# A minibinder for an aromatic surface of a HicB-like antitoxin

A tryptophan, with its broad indole ring, is the most distinctive residue of this site on the HicB-like antitoxin of toxin-antitoxin system domain-containing protein from Desulfitobacteriaceae. It lies in a helical stretch rich in aromatic side chains, with charged residues nearby.

The target sequence, which may be one domain of the protein: MKKYVFTANIGKDEVTGKYKASFPYFPDCSVGGDTFLDTYFMAWTMLERYLYDLVKADMPIPEESYISDSPRQAAVPMEVDMLEIRRKYDKDLINKSIRIPRRLDDMAKAEKINFSQTLREALEEKLEIND

The starting binder, a 63-residue miniprotein: SEEEMQEKIDKIEELLDRLPSKKFFPIKRRLQALVKTLKELGIAGAEAIADELIKELEEVLNQ

The predicted pose of the binder on its target:
């Protein structure tokens, strides 16, 4: 799984005092906010969602973006990890076949334990996923 | 200059340590990663980013 760094150009409109962020490689990805920090995090979230959508559609991800200079824009690097993106956004269910000891199966059924829910919760705990 | 940039990085790290951790925990890790990237890669515009971070972090801490 690959890490990517894309540059967000974040600038302030001095007339309105609002910030805007855009990505040179993704011209349809832009956000606006009231502060630099708000805009930065909104841009980060939009980038993560956009990259996830590309991967789900089996579309190519461009090479790392370049940094551009502008008197009214800060060139802000955003590092994203596709493994973390998939963990955050991938909610697809799949079937898994497992084998467990008969004794454990009997005890779990007597207690009416939901195997799928138990497995999901255990994996989320081991992977430190806190939804 | 490199010395001025390092002073700004040190200031940002100090301000991040002072943030109330429970309120700002979700953003603190990402800001620390940004600071590390600025420090290691010498990215163009790094001084402007550092100046904005200092300004906004000080505003948050002065609330």

Every structure here, and every gain, loss or lack of change, is estimated by computation rather than measured. Each variant is built on and compared with the reference, the best design up to that point. Replacements always refer to the binder.

## The second helix and the following loop

The starting design has no reliable placement on the target, so its residues have no dependable contacts. I43V shortens one of them, a loop isoleucine, by a carbon. The predicted effect is neutral. Val43 finds no lasting partner on the target, and the replacement is dropped.

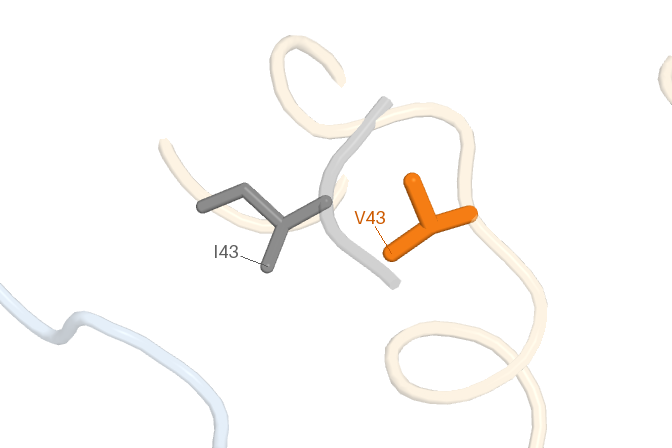
I43V, with the old binder laid onto the new pose, has the old side chain in gray and the new in orange, while target residues, blue in these close-ups, are too distant to be drawn. In every panel, a dashed line is a polar contact in that particular model; the text follows the consensus of the predictions, so the two can differ.

R30I/A44H puts a branched hydrocarbon in the second helix and an imidazole in the loop. Predicted binding is about the same. Ile30 rests against target Tyr40, Phe41 and Trp44, while His44 makes no consistent contact. Reaching these rings is apparently not enough.

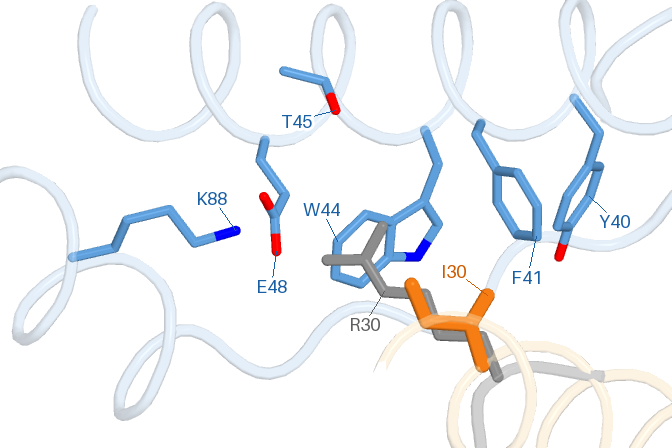
R30I is shown with target Tyr40, Phe41 and Trp44.

D17Q/R30A removes a negative charge from the first helix and cuts Arg30 back to a methyl group. The pair is predicted to be tolerated, without benefit. Ala30 touches target Trp44, and Gln17 has no steady partner.

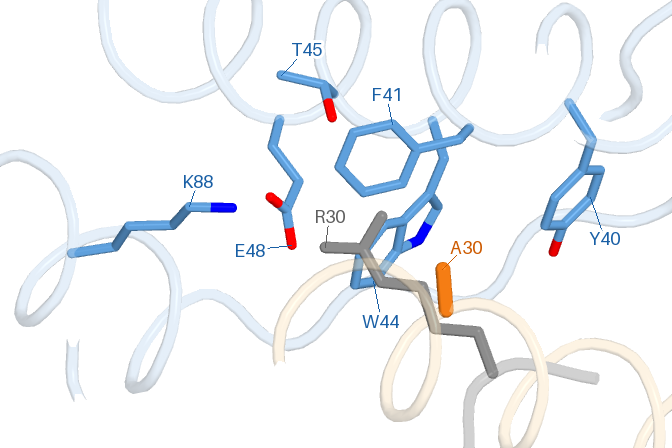
R30A appears beside target Tyr40, Phe41 and Trp44.

R30S/E56M combines a small hydroxyl at position 30 with a flexible, nonpolar side chain in the third helix. Again the predicted effect is neutral, and the binder's placement remains uncertain.

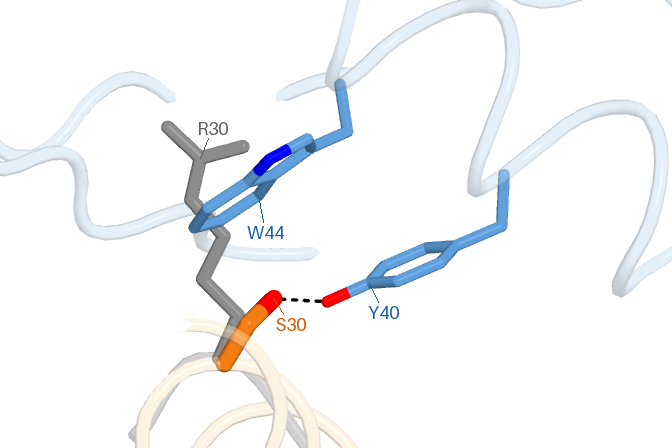
R30S is drawn near target Tyr40 and Trp44, with the old binder laid onto the new pose.

T37V exchanges a hydroxyl in the second helix for a methyl group. Predicted binding is essentially unchanged, and no dependable pose emerges. The starting design remains the reference.

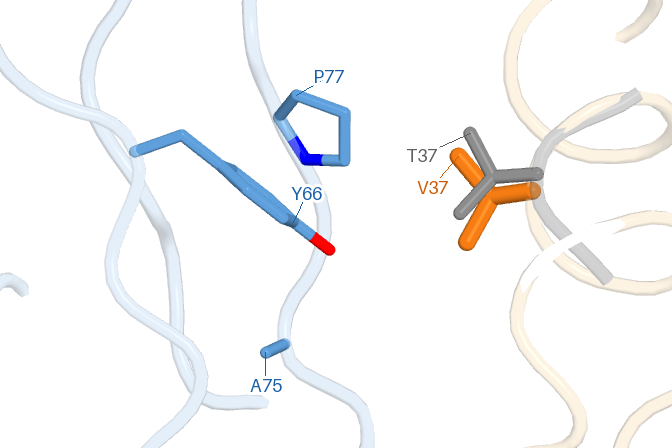
T37V is shown near target Tyr66, Ala75 and Pro77, with the old binder superposed on the new pose.

## The loop and the third helix

A44P/E56F places a proline in the loop and an aromatic ring in the third helix, both at positions with no established contact. Predicted binding is much stronger, and this variant becomes the reference. The binder now has a defined pose, with Pro44 against target Gln73 and Phe56 against target Leu37. Proline may stiffen the loop, and phenylalanine offers the leucine a broad nonpolar surface that glutamate lacks. Because the replacements arrive together, neither can claim the gain alone.

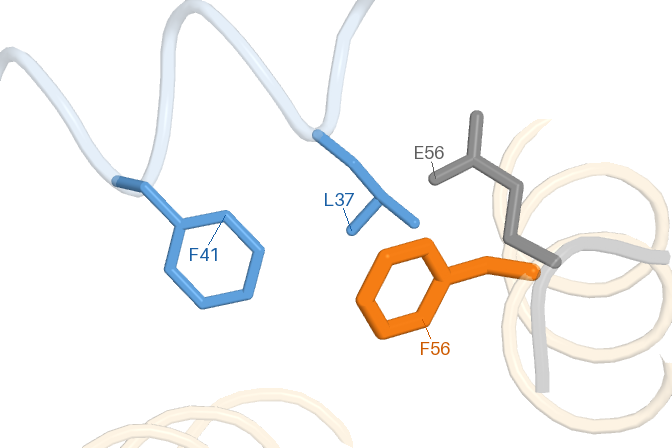
E56F is shown with target Leu37 and Phe41.

## Facing the target's aromatic rings

R30P/L34F alters two well-connected residues of the second helix. In the reference, binder Arg30 lies against target Phe41 and Trp44, hydrogen-bonds to Thr45 and forms a salt bridge with Glu48, though it sits near the like-charged Lys88. Binder Leu34 packs against target Phe36 and Tyr40, and the backbone at both positions hydrogen-bonds to that tyrosine. The predicted effect is strongly negative. The aromatic contacts survive, but the links to target Thr45 and Glu48 disappear, and binder Pro44 and Glu52 lose contacts as a few others form. Proline may distort the helix, or the larger ring may displace the binder.

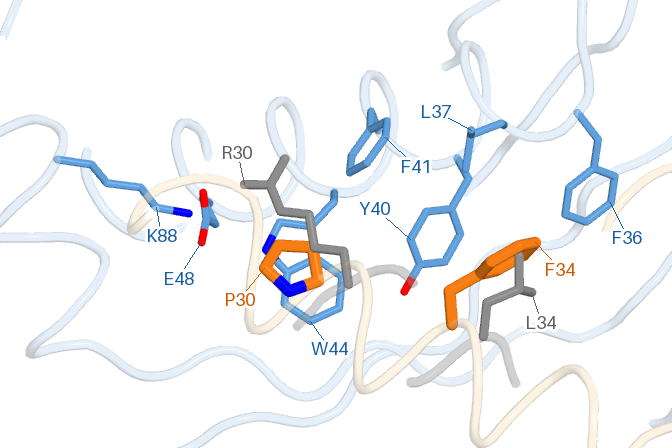
R30P/L34F is drawn among target Phe36, Tyr40, Phe41, Trp44 and Glu48.

F25R/L34W replaces binder Phe25, which leans on target Glu84, and puts a still larger ring in place of Leu34, the partner of target Phe36 and Tyr40. The pair is predicted to be highly damaging. No reliable pose remains. Crowding by the indole is plausible, although the arginine may contribute.

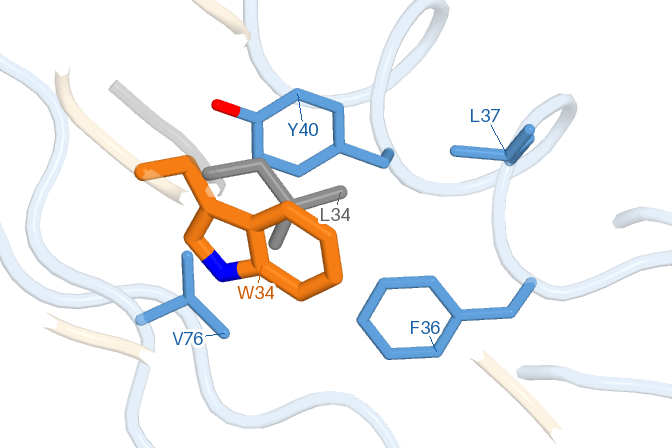
L34W is shown with target Phe36, Leu37 and Tyr40, the variant being laid onto the earlier design's pose.

L34A, on its own, removes most of the side chain that meets those same target rings. It is predicted to weaken binding greatly, and the pose again becomes uncertain. Alanine probably leaves a nonpolar gap unfilled. Together with the two larger residues, it suggests a space that fits leucine closely.

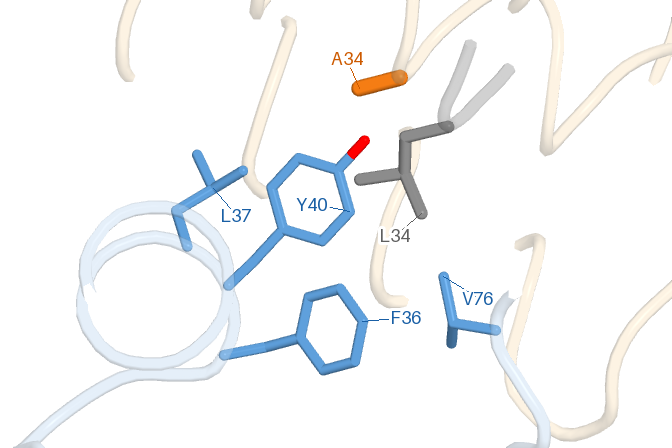
L34A is shown with target Phe36, Leu37, Tyr40 and Val76.

## Contacts along the target helix

F56Y adds a hydroxyl to the binder ring that covers target Leu37. The replacement is predicted to be tolerated, with no clear gain. Tyr56 keeps that contact and reaches target Phe41, while binder Pro44 picks up target Pro71. The shared aromatic ring seems to be what matters, and the reference keeps Phe56.

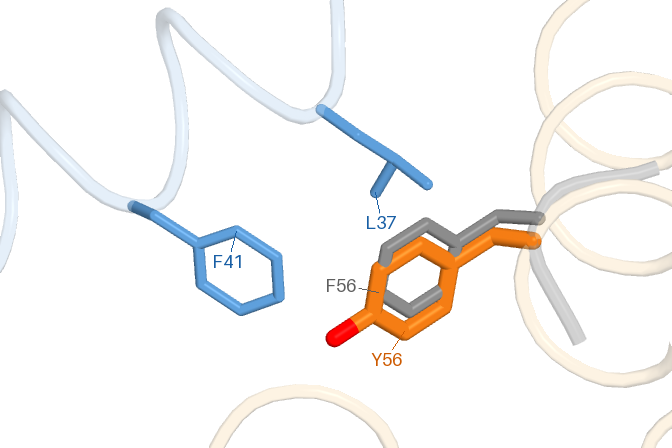
F56Y is drawn beside target Leu37 and Phe41.

R30L substitutes a purely nonpolar side chain for the arginine that spans target Phe41, Trp44, Thr45 and Glu48. Predicted binding is weaker. Leu30 packs against target Tyr40, Phe41 and Trp44, but the hydrogen bonds and salt bridge at this position are gone. Neighboring contacts shift too, with binder Arg29 trading target Glu84 for Glu79. A nonpolar patch alone appears not to seat this helix as well.

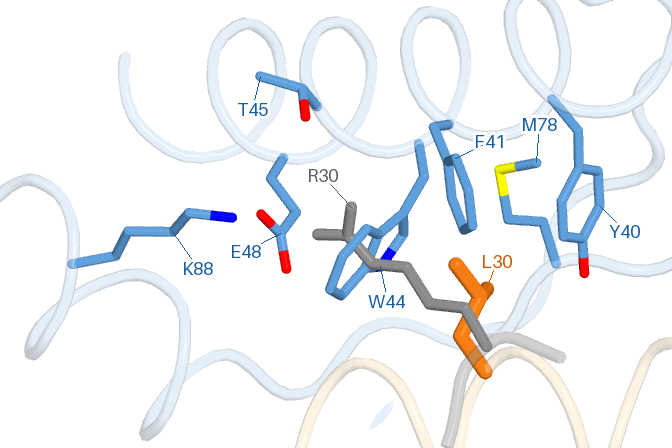
R30L is shown with target Tyr40, Phe41, Trp44, Thr45 and Glu48.

I49F enlarges a third-helix residue that packs against target Phe36. The predicted effect is large and negative. The binder no longer has a dependable placement, perhaps because a rigid ring cannot fit where the branched isoleucine sits.

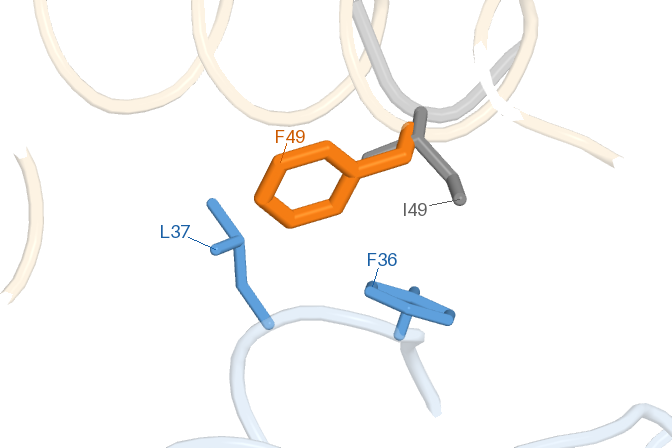
I49F appears with target Phe36 and Leu37.

F25M/R30E replaces the ring beside target Glu84 and reverses the charge of the binder residue paired with target Glu48. Predicted binding stays about level, and the reference is retained. Met25 has no steady contact. Glu30 keeps the backbone bond to target Tyr40 and the packing on Trp44, but now sits near the like-charged Glu48. Elsewhere, binder Pro44 gains target Ala74 and binder Phe56 gains target Phe41. These gains, or relief of repulsion from target Lys88, might offset the loss. In this combination, at least, the salt bridge is dispensable.

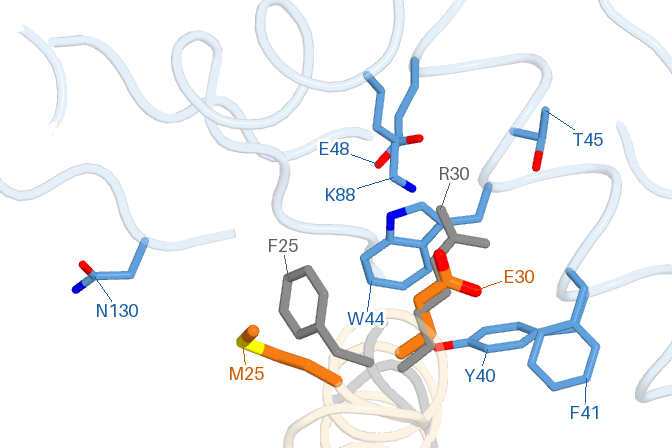
F25M/R30E is drawn with target Tyr40, Trp44, Glu48 and Lys88.

I49A/E52T shortens two residues of the third helix. Binder Ile49 touches target Phe36, while binder Glu52 packs against target Phe36 and Leu37 and hydrogen-bonds to their backbone and to Thr35. The pair is predicted to weaken binding sharply. The defined pose is lost. A carboxylate suits the free backbone NH groups at the start of a helix, and threonine is probably too short to reach them, but the lost bulk at position 49 could matter as much.

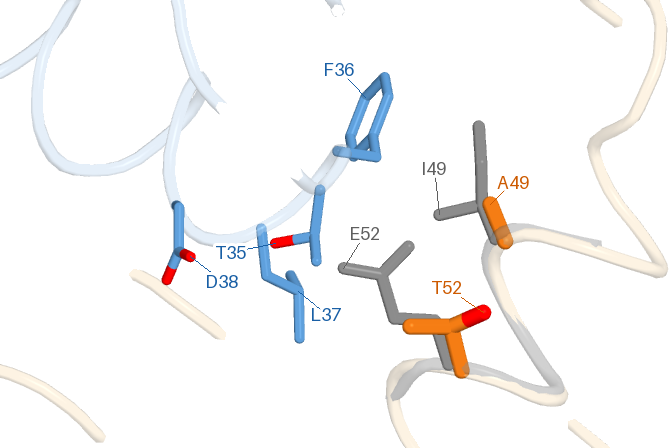
I49A/E52T is shown against target Thr35, Phe36 and Leu37, with the variant laid onto the earlier design's pose.

## Around target Leu37 and Phe41

I27E introduces a charge into the second helix, where isoleucine rests on target Phe41. The predicted effect is positive, and the variant becomes the reference. Glu27 still packs against that ring and gains no polar partner, so the contacts do not explain the improvement. A carboxylate near the start of the binder's own helix may help stabilize it.

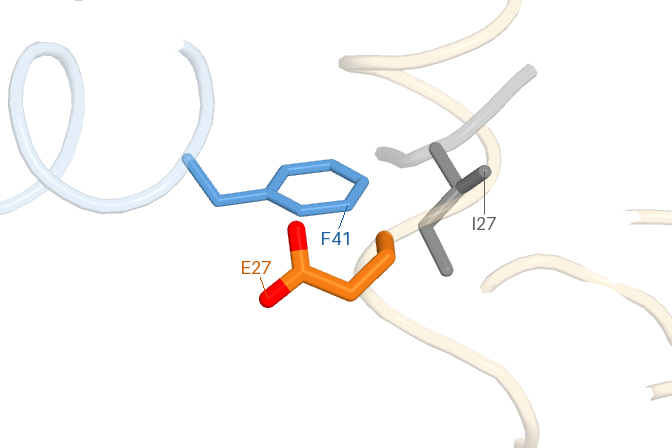
I27E is shown beside target Phe41.

E27L/L53F makes that neighbor of target Phe41 nonpolar again and enlarges binder Leu53, which packs against target Leu37. Predicted binding is much weaker. Leu27 keeps its contact, but Phe53 only grazes the target leucine. Binder Phe25 gains a contact with target Glu84, while the hydrogen bonds from binder Arg30 to target Thr45 and from binder Leu34 to target Tyr40 are lost. The bulky ring may shift the helices, although giving up Glu27 probably costs something too.

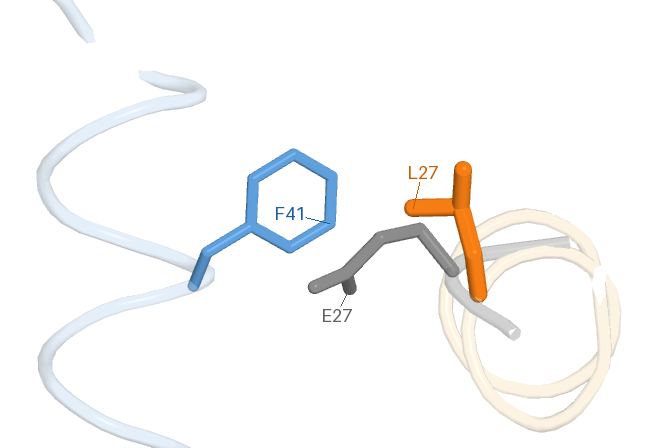
E27L is drawn next to target Phe41.

P26D/L53I replaces a second-helix proline that has no steady contact and moves the branch point of the leucine facing target Leu37. The pair is predicted to be advantageous and is carried forward in the new reference. Asp26 forms a salt bridge with target Lys88, and Ile53 preserves the packing. Binder Leu31 now also reaches target Leu37, while binder Glu52 loses its bond to target Thr35. The new charge pair is an attractive explanation, but its effect cannot be separated from that of Ile53.

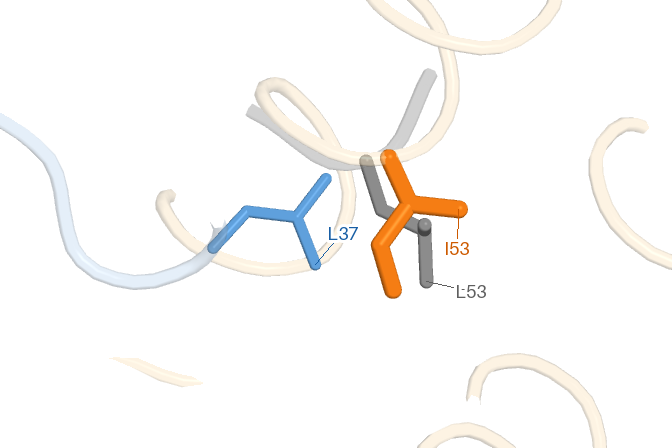
L53I is shown with target Leu37.

## The middle of the second helix

L31Y/T37L enlarges binder Leu31, which lies against target Leu37 and Phe41, and binder Thr37, which brushes the target strand at Ala75, Val76 and Pro77. The predicted effect is strongly negative. Tyr31 keeps the same partners, and the new leucine packs against target Val76. However, binder Pro44 leaves target Gln73, and binder Glu52 gives up target Phe36 while regaining Thr35. Added bulk at either position may push the binder out of register.

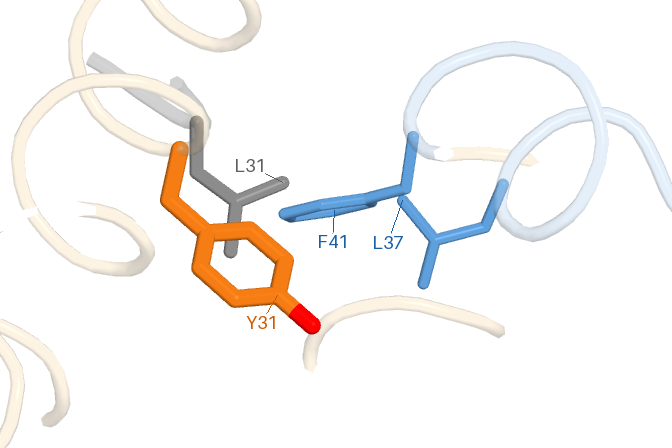
L31Y is drawn with target Leu37 and Phe41.

R30N puts a short, neutral amide in place of the arginine that crosses target Phe41 and Trp44 to reach Thr45 and Glu48. It is predicted to weaken binding. Asn30 retains the aromatic packing and the backbone bond to target Tyr40, but neither polar side-chain link. Losing those links may account for the effect, though the tolerated F25M/R30E variant shows that they are not always required.

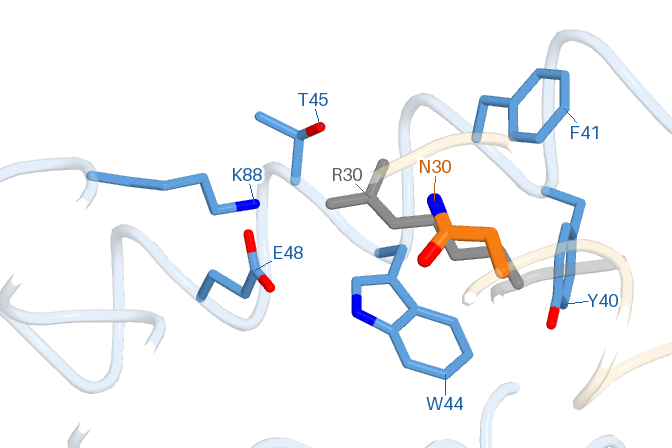
R30N is shown among target Tyr40, Phe41, Trp44, Thr45 and Glu48.

## What the site asks of a binder

The best design overall carries P26D/I27E/A44P/L53I/E56F. Its modelled interface is well defined, and its predicted binding is much stronger than that of the starting design.

Its sequence: SEEEMQEKIDKIEELLDRLPSKKFFDEKRRLQALVKTLKELGIPGAEAIADEIIKFLEEVLNQ

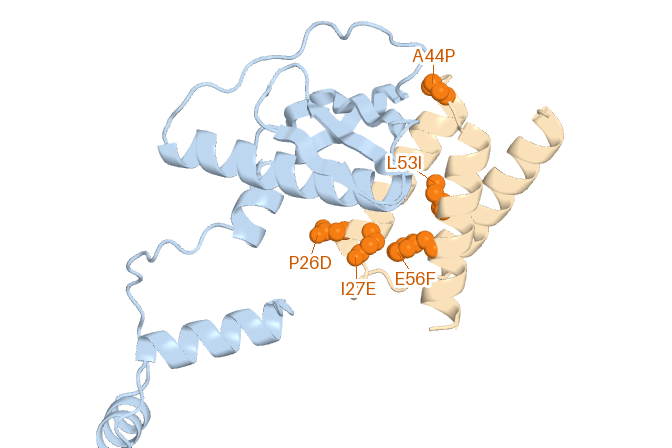
The whole final complex has the target in pale blue, the binder in pale orange and the side chains that differ from the start as orange spheres.

The predictions favor closely fitted nonpolar side chains around target Phe36, Leu37, Tyr40 and Phe41. On the binder, that means leucine at 31 and 34, isoleucine at 49 and 53, and phenylalanine or tyrosine at 56. Binder Ala33 meets target Trp44, while the loop residues Leu41, Ile43 and Pro44 cover target Pro77, Ala74 and Gln73.

Around this core, the models favor charged residues. Binder Glu52 bonds to the backbone of target Phe36 and Leu37, Asp26 pairs with target Lys88, and Arg29 pairs with target Glu84. Glutamate is preferred to isoleucine at binder position 27. At position 30, arginine combines aromatic packing with links to target Thr45 and Glu48 and does better than leucine or asparagine, although glutamate is tolerated alongside Met25.

The clearest changes to avoid are shrinking binder Leu34 and putting a ring in place of Ile49, each predicted to be very damaging alone. Paired replacements also argue against aromatic residues at 31, 34 and 53, proline at 30, and shortening 49 and 52 together. Although the target surface is rich in rings, the predictions mostly favor meeting it with medium-sized aliphatic side chains.